Q: What chemical problem does this site on the DNA transformation protein TfoX, from Pseudomonadota, pose for an antibody?

A: Its strands and loops mix methionines and aromatic rings with lysines and arginines. A binder has to cover greasy surface while accommodating the charges beside it.

Q: Here is the target: MVSEYIEYLKEAFAEFGEIRARKMFGGYGLYHDDVMIGLVAEDTLYLKVDSETVSCFEERGLSQFMYPKGQKMVGMSYYQAPEEALEDPSEMCHWATLAYGAALRSRQ

And the starting antibody Fv: VH: QVQLQESGPGLVKPSQTLSLTCSFSGFTEDAPFSGWGWIRQPSGKGLEWLAYIGDNGKTHYNPSLKSRLTISKDTSKNQVSLKITSVTAADTAVYFCARYIDFAFRYWGQGTLVTVSS VL: DIQMTQSTSSLSASVGDRVTITCRASQRIDSSLAWYQQKPGKAVKLLIYYASSLQSGVPSRFSGSGSGTDYTLTISSLQQEDFATYFCQQDYSESATFGQGTKLEIK

Modelled complex:
């Protein structure tokens, strides 16, 4: 069954463009133009970041996607999307554009 | 250079616990939802998935074998381990470990044969 | 859980042939399907992930297609090195499930 949250996100991304959710063991990868720009775990959207964009997320106090490694927590290059992006498609377009740029740079 | 190497006891007697270790190196961990799996293949037969442990520590087991299986990861030693309790001849197989990244088991070890025999 | 059926256990073909191997899931798996190649004495090799995406380093004569419950692996012009056993595998559920395998033999 497709997650109700995933269907909601497709609407939130409408001004950015089409996204496709691809199921994985731990959740969903979100793709634009076959490029992974975000992920969903436990009904929480995280967007791809890199050194050029991460400060935009950190300045807002947004949480990094974390997982345990041994006795430590380790972060991945994905940060929680701000709530205004989830509520306003024009805001999502801005944040998704940052994520898409970070994702394209990481493929180089 | 990525590497995976299984090691196991070769021969195990029925009713004992089979312990397997996968040693790995060369993996950089920046992919979401990645992890490690164990797959086995009895002689002349197909592949049977046994267990998965995510980089986040979450475990998944083949439901037909779940009560007998334990998968664990020791990141300080770069090892993933599998235990199978109460083995029988039906557990005789080649055992593979594999690295799961982006929708697939992308890297596989060479496999290690385990024979269960009196 | 989700069962994967490869209805053909063995295929005979000649070099240069177009070969199609099929795989059916017991329920929809939304393209969460991979194809693997296994040769005796060799490590298992990923060919196709997410139903149709070609793994890096795999020759372009391999392709995957399908949706819903029905998936295919196609080899457009069979080469000598392609004689092997081919497995499909789903990971849509919290279990991974492999098909029984299809052995491709020299005719």
């Amino acid at each position: 069954m497709v997650s109700e949250y995933i269907e909601y996100l497709k609407e939130a991304f409408a001004e950015f463009g089409e996204i496709r959710a691809r199921k994985m063991f731990g959740g969903y990868g979100l793709y634009h133009d076959d490029v992974m720009i975000g992920l969903v775990a436990e009904d929480t959207l995280y967007l791809k970041v890199d050194s050029e964009t991460v400060s935009c997320f950190e300045e807002r106090g947004l949480s990094q996607f974390m997982y345990p490694k041994g006795q430590k927590m380790v972060g991945m290059s994905y940060y929680q999307a701000p709530e205004e992006a989830l509520e306003d498609p024009s805001e999502m377009c801005h944040w998704a554009t940052l994520a898409y740029g970070a994702a394209l740079r990481s493929r180089q | 250079q990525v590497q995976l190497q299984e090691s196991g006891p070769g021969l195990v007697k029925p009713s004992q616990t089979l312990s397997l270790t996968c040693s790995f190196s060369g993996f950089t961990e920046d992919a979401p939802f990645s992890g490690w799996g164990w797959i086995r293949q009895p002689s002349g037969k197909g592949l049977e998935w046994l267990a998965y442990i995510g980089d986040n520590g979450k475990t998944h087991y083949n439901p037909s074998l779940k009560s007998r299986l334990t998968i664990s990861k020791d990141t300080s030693k770069n090892q993933v381990s599998l235990k199978i309790t109460s083995v029988t001849a039906a557990d005789t197989a080649v055992y593979f470990c594999a690295r799961y990244i982006d929708f697939a088991f992308r890297y596989w070890g060479q496999g290690t044969l385990v024979t269960v025999s009196s | 859980d989700i069962q994967m059926t490869q209805s053909t256990s063995s295929l005979s073909a000649s070099v240069g042939d177009r070969v199609t191997i099929t795989c059916r899931a017991s329920q929809r798996i939304d393209s969460s399907l991979a194809w693997y190649q296994q040769k005796p004495g060799k490590a298992v090799k990923l060919l196709i992930y997410y139903a149709s995406s070609l793994q890096s380093g795999v020759p372009s004569r391999f392709s995957g297609s399908g949706s819903g419950t029905d998936y295919t692996l196609t080899i457009s012009s069979l080469q000598q090195e392609d004689f092997a056993t081919y497995f499909c595998q789903q990971d849509y559920s919290e279990s991974a499930t492999f098909g029984q395998g299809t052995k491709l033999e020299i005719k």

How should I read the answers?

A: The structures and binding effects, however plausible, are computed rather than measured. Numbering is sequential along each chain, not by an antibody scheme. Binder residues are labelled heavy or light, and unlabelled residues are the target's. Each round is compared with the parent, the best design so far.

Q: Can you tell me how binding shifts, if at all, with light S93W?

A: It shifts downward in the prediction. This CDR-L3 serine only grazes F25, and with tryptophan the antibody cannot be placed reliably on the target. The indole may be too bulky here. The starting design remains the parent.

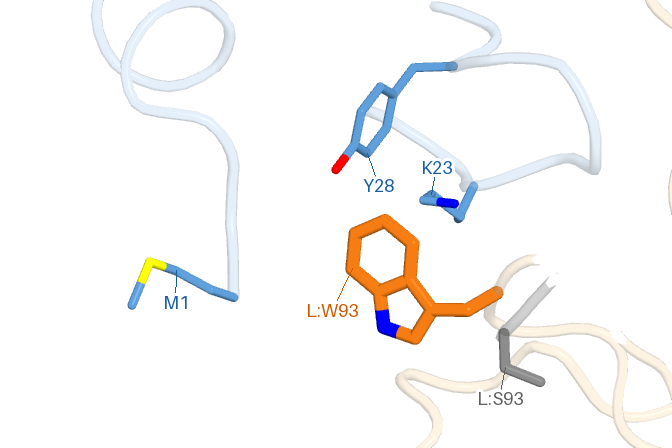
Light S93W is laid onto the parent's pose, with the old side chain gray, the new one orange, and target M1, K23 and Y28 blue. Dashes in these pictures mark polar contacts in a single prediction; the text follows the consensus of the predictions, so the two can differ.

Q: What's light S32E likely to do to binding?

A: It is predicted to diminish it, so it is dropped. The serine, in CDR-L1, lies at the edge of K23. Glutamate might seem a natural partner for that lysine, but no dependable binding geometry emerges to support the pairing.

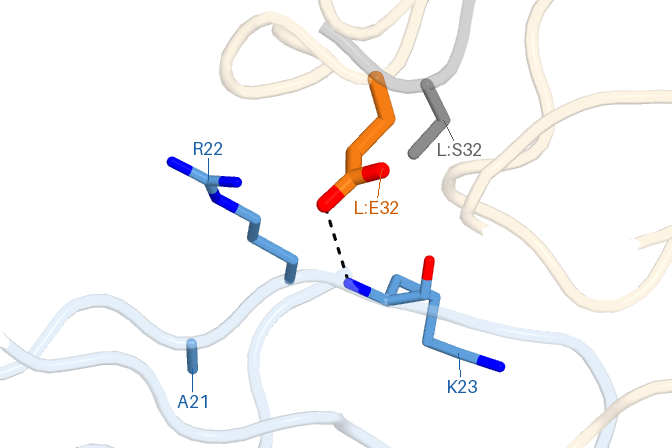
Light S32E is shown with target A21, R22 and K23.

Q: Is light S32W expected to enhance or reduce affinity?

A: It is expected to reduce it. Again the serine's faint contact with K23 gives way to an uncertain pose. Since an acid and an aromatic both lose, I infer that room is limited here. Serine stays.

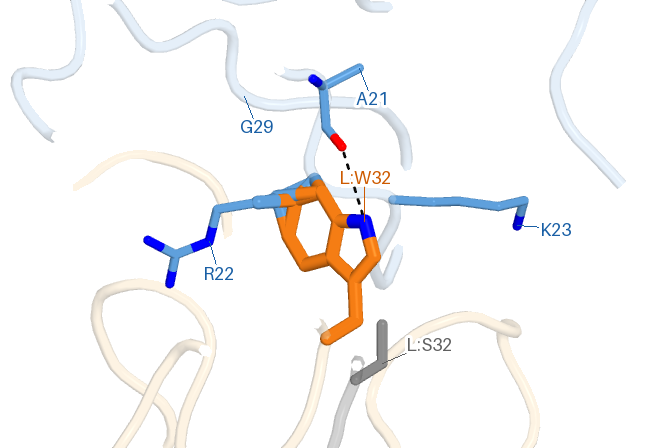
Light S32W appears beside target A21, R22, K23 and G29.

Q: Would one expect heavy H60Y to bind less well than the parent?

A: No, better binding is expected. Both rings rest against F25 from CDR-H2, but tyrosine probably offers it a broader, less polar face. Elsewhere, heavy K58 gains a salt bridge to E42, and heavy D30 packs against and hydrogen-bonds to Y67, while heavy D55 and heavy T75 lose their packing with Y67 and K69, respectively. This variant becomes the parent.

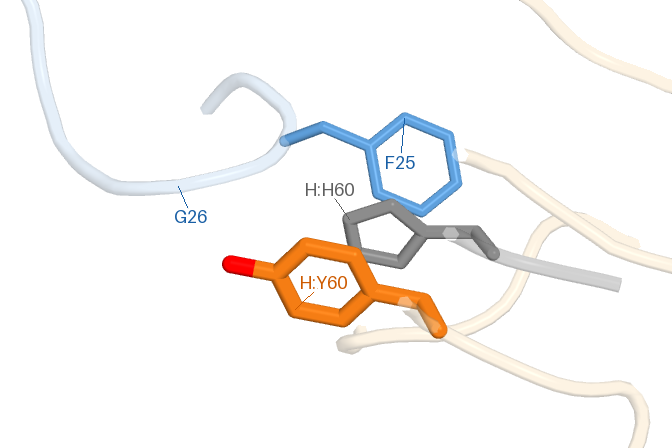
Heavy H60Y is shown with target F25 and G26.

Q: How does binding shift, if at all, with light Q27W?

A: It isn't predicted to shift. Neither side chain at this CDR-L1 position keeps a steady hold on the target. Heavy Y100 and heavy F105 gain contacts with F25, and heavy D30 loses its packing against Y67, with no net benefit. The parent stands.

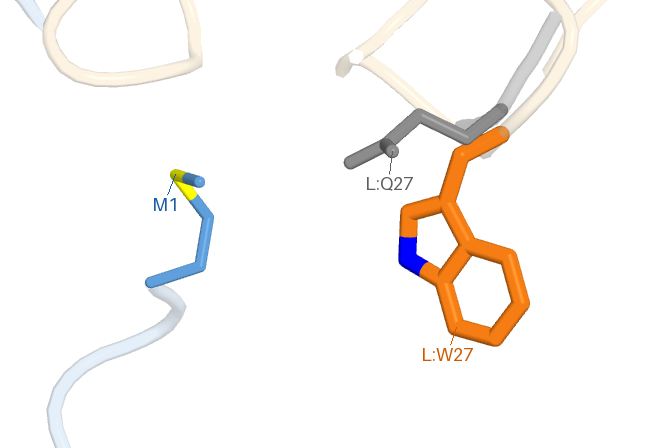
Light Q27W is drawn with target M1.

Q: What's heavy Y52R + light D30H + light E94R likely to do?

A: Together they are predicted to diminish binding greatly, so none is kept. In the parent, heavy Y52 in CDR-H2 lies against F25, light D30 in CDR-L1 brushes V2, and light E94 in CDR-L3 brushes F25. The variant has no trustworthy pose. Losing a ring and adding positive charge near a basic surface could both hurt, but the mutations cannot be judged separately.

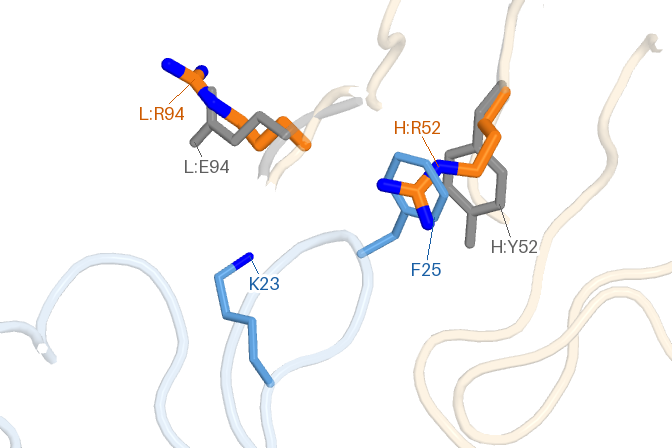
Light E94R and heavy Y52R are laid onto the parent's pose near target K23 and F25.

Q: Is heavy Y60W expected to be affinity-enhancing or affinity-reducing?

A: It is expected to be neither. Tryptophan keeps the contact with F25 and also reaches G26. Tyrosine apparently supplies enough aromatic surface already, and it stays.

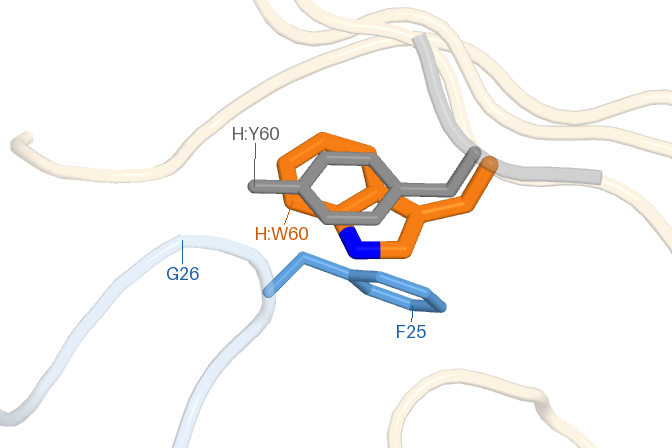
Heavy Y60W appears with target F25 and G26.

Q: Would weaker binding be expected from heavy F105W?

A: No, comparable binding is expected. This CDR-H3 phenylalanine only skims F25, whereas tryptophan settles against it. The contacts don't explain why that brings no gain, and the parent is unchanged.

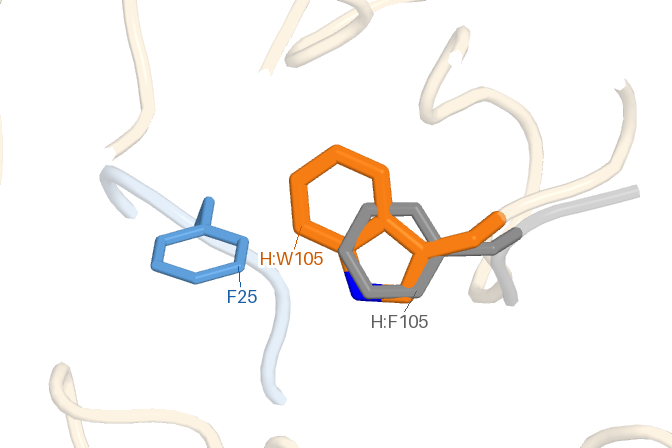
Heavy F105W is shown beside target F25.

Q: Could you tell me whether binding shifts with heavy D102E?

A: It is predicted to shift upward. In CDR-H3, aspartate hardly reaches M24, while glutamate packs against it, plausibly thanks to its extra methylene. Heavy Y100 also gains a hydrogen bond to the F25 backbone, and heavy F105 and light D91 close in on that residue. The mutation is carried forward.

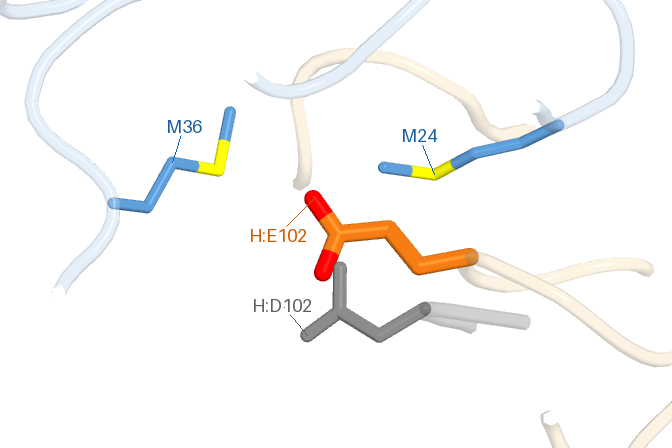
Heavy D102E is drawn with target M24 and M36.

Q: What's light Y50D likely to do to binding?

A: Likely diminish it, by the prediction. The CDR-L2 tyrosine lies against R22, and aspartate instead forms salt bridges with R20 and R22. Other contacts rearrange, with losses that include heavy E102 on M24 and the hydrogen bond from heavy T75 to the G70 backbone. The salt bridges may not repay the cost of stripping water from the charges and removing the ring. Tyrosine stays.

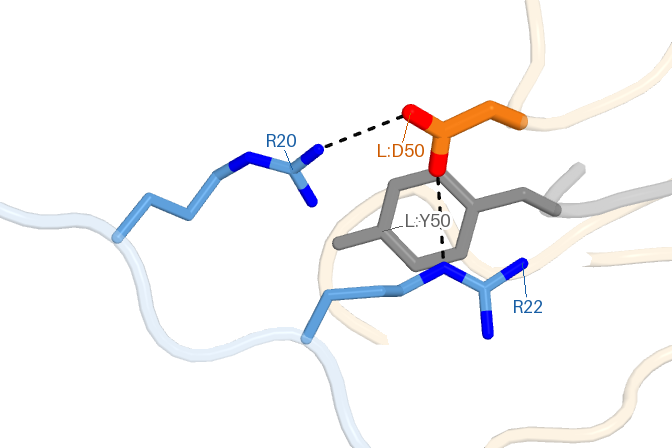
Light Y50D appears with target R20 and R22.

Q: Is heavy Y60T expected to raise or lower affinity?

A: It is expected to lower it, so the parent holds. Threonine still touches F25, but light S32 and light Y92 lose contacts with K23, despite some new heavy-chain packing elsewhere. With tyrosine and tryptophan level, and histidine and threonine behind, this position seems to prefer a large aromatic face.

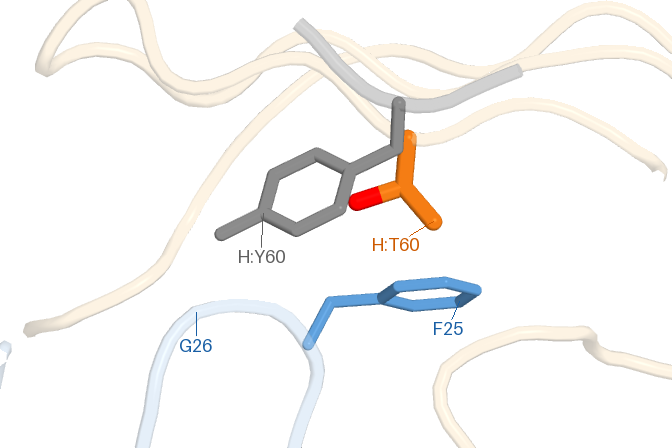
Heavy Y60T is shown with target F25 and G26.

Q: Would one expect light S32N to bind less well than the parent?

A: Yes, weaker binding is predicted. In this parent the serine hydrogen-bonds to the K23 backbone, and asparagine does too. However, heavy E102 loses its packing on M24, heavy F105 its packing on F25, and heavy Y100 its bond to the F25 backbone, while contacts with A41 and G26 appear. The longer side chain may nudge the interface. This variant is set aside.

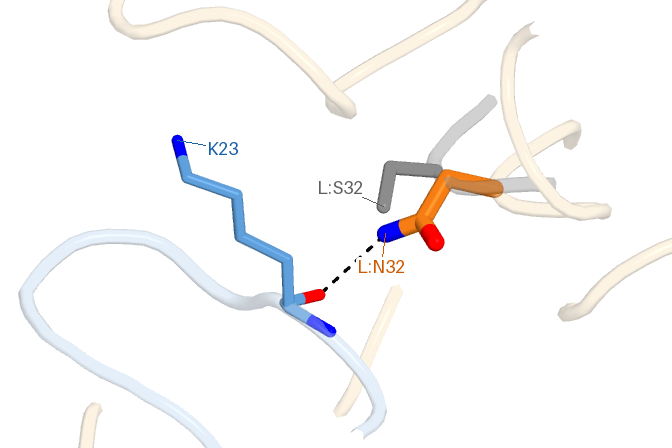
Light S32N is drawn beside target K23.

Q: How does binding shift, if at all, with heavy D55I + light S32N + light E94D?

A: It shifts upward in the prediction, and all three enter the parent. In CDR-H2, heavy I55 lays a hydrophobic side chain against Y67, which aspartate only grazes. Light D94 replaces a glancing contact with F25 by a salt bridge to K23 and a hydrogen bond to the G26 backbone. Light N32 keeps the bond to the K23 backbone, and heavy E102 trades packing on M24 for a hydrogen bond to Y31. Since light S32N loses alone, the gain probably involves one or both of its companions, but neither is isolated.

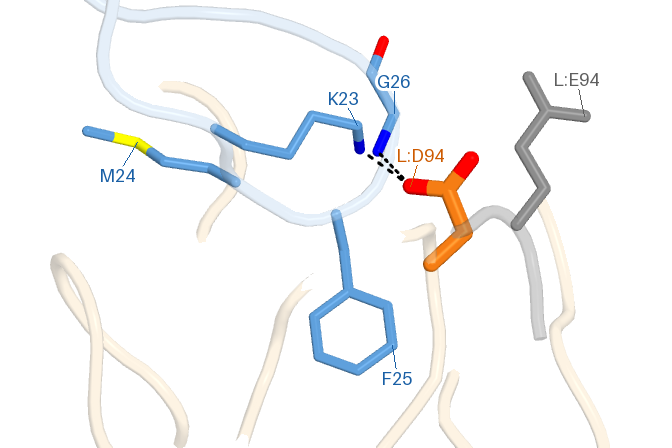
Light E94D is shown with target K23, M24, F25 and G26.

Q: What's heavy F103I likely to do to binding?

A: Likely nothing, according to the prediction. This CDR-H3 phenylalanine rests on R22, M24 and Y31. Isoleucine keeps R22 and M24, and light Y50 gains a hydrogen bond to R20. Nonpolar bulk may matter more here than a ring, though the parent retains phenylalanine.

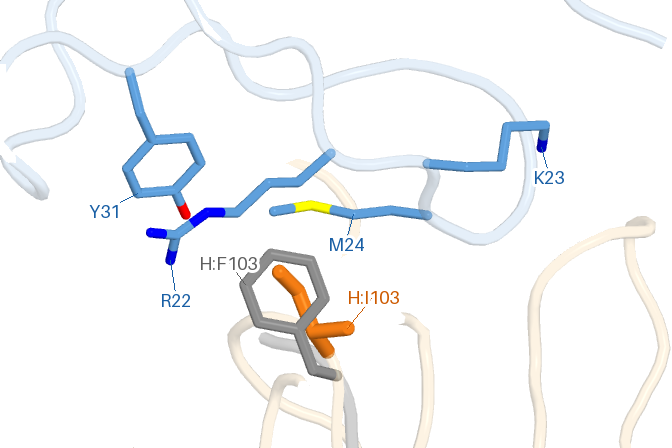
Heavy F103I appears among target R22, K23, M24 and Y31.

Q: Is light S31Y expected to enhance affinity or reduce it?

A: Neither is expected. Serine and tyrosine alike make no lasting target contact from this CDR-L1 position, so the ring presumably has nothing to engage. It is not adopted.

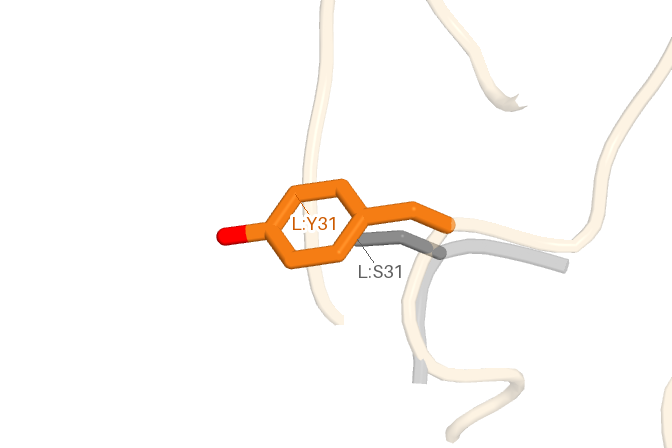
Light S31Y is shown with no target residue near enough to draw.

Q: Would one expect heavy E102R + light Y50W + light D94E to bind less well?

A: Yes, weaker binding is predicted, and the parent stays. Heavy R102 loses the hydrogen bond to Y31 and only skims M24. Light W50 still lies against R22. Light E94 gives up both the K23 salt bridge and the G26 backbone bond, and light Y92 slips off K23. The acid's length seems to matter for those contacts, although any of the mutations could contribute to the decline.

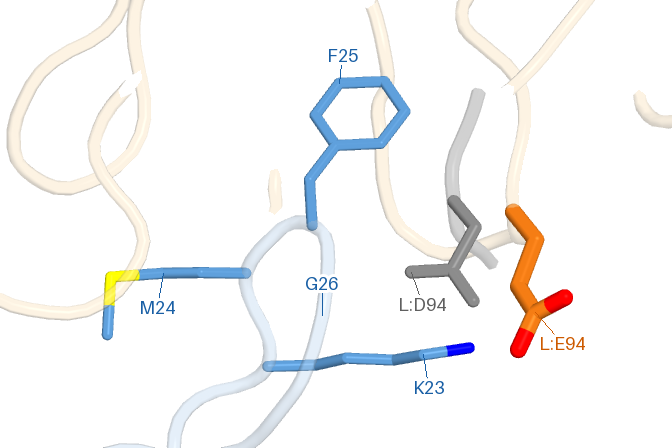
Light D94E is drawn with target K23, M24, F25 and G26.

Q: Can you say how binding shifts, if at all, with heavy P32R + heavy F33Y + light D94S?

A: It is predicted to shift sharply downward, and the set is discarded. In the parent's CDR-H1, heavy P32 nestles among M36, L39, M76 and Y78, while heavy F33 contacts M24, G26, G27, Y28, L39 and A41. The variant cannot be placed with confidence. A long charged side chain and an added hydroxyl may suit that largely nonpolar patch poorly, and serine cannot reproduce the salt bridge from light D94 to K23. Each one's share is unknown.

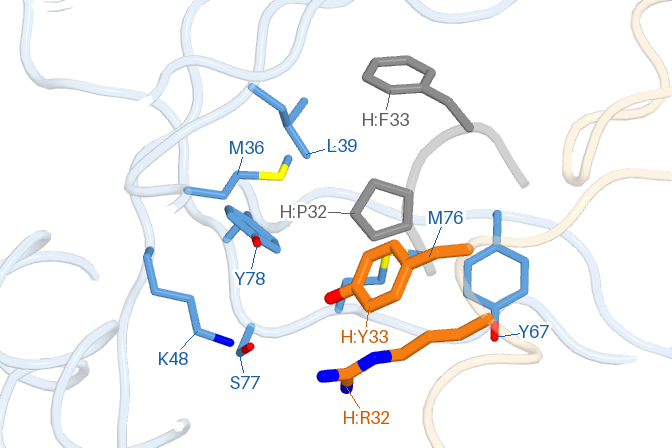
Heavy F33Y and heavy P32R are laid onto the parent's pose near target residues including M36, L39, M76 and Y78.

Q: What's heavy F103Y likely to do to binding?

A: It is predicted to diminish it. Tyrosine keeps the packing on R22 and M24 and hydrogen-bonds to Y31, but heavy E102 loses its own bond to Y31 and returns to M24. Heavy F33 also loses A41. Given that isoleucine is tolerated, the hydroxyl may cost more to bury than it earns by displacing an existing bond. Phenylalanine stays.

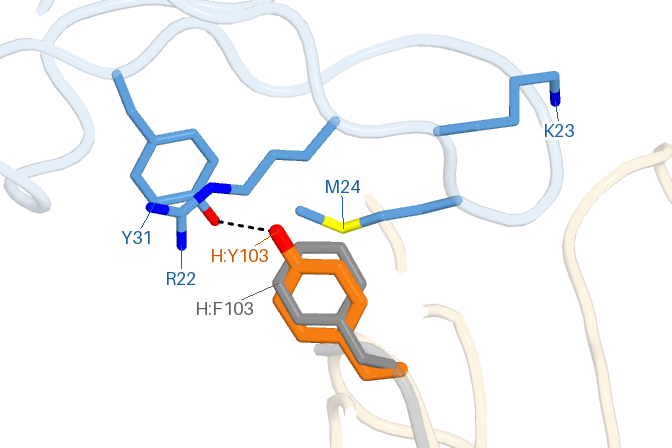
Heavy F103Y is shown with target R22, K23, M24 and Y31.

Q: Which design ranks best overall?

A: The one carrying heavy D55I + heavy H60Y + heavy D102E + light S32N + light E94D. It is predicted to bind far better than the start, and its interface is modelled with confidence.

Its sequence is: VH: QVQLQESGPGLVKPSQTLSLTCSFSGFTEDAPFSGWGWIRQPSGKGLEWLAYIGINGKTYYNPSLKSRLTISKDTSKNQVSLKITSVTAADTAVYFCARYIEFAFRYWGQGTLVTVSS VL: DIQMTQSTSSLSASVGDRVTITCRASQRIDSNLAWYQQKPGKAVKLLIYYASSLQSGVPSRFSGSGSGTDYTLTISSLQQEDFATYFCQQDYSDSATFGQGTKLEIK

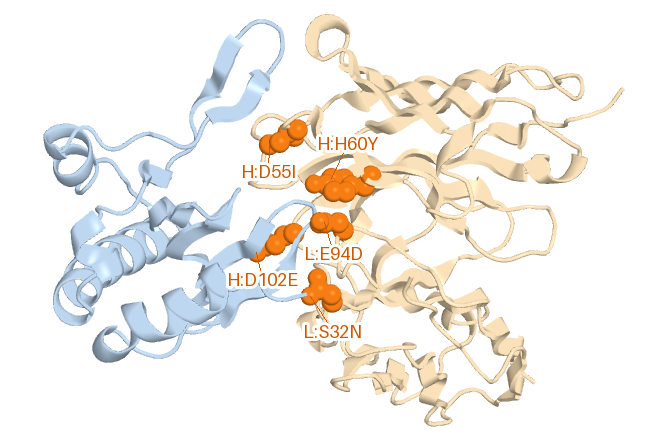
The whole final complex is shown with the target pale blue, the binder pale orange, and side chains that differ from the start as orange spheres.

Q: So what does this target want from a binder?

A: The predictions favor aromatic rings around F25, supplied by heavy W49, heavy Y52, heavy Y100 and a tyrosine or tryptophan at heavy 60. Heavy P32 and heavy F33 cover the nonpolar patch around L39, though neither is varied alone. Heavy 103 does best with a nonpolar side chain against R22 and M24, and light 50 does better with tyrosine against R22 than with aspartate.

Around that core, they favor polar groups with suitable reach, such as glutamate over aspartate at heavy 102. The best design also pairs heavy K58 with E42, heavy D30 with K69, light D94 with K23 and heavy I55 with Y67, the last two supported only in combination.

They disfavor enlarging light 32 on its own, tryptophan at light 93, a hydroxyl on the heavy 103 ring, and the combinations that bring arginine to this already basic site. An added salt bridge or hydrogen bond does not by itself improve predicted binding, so weigh it against the contacts it displaces.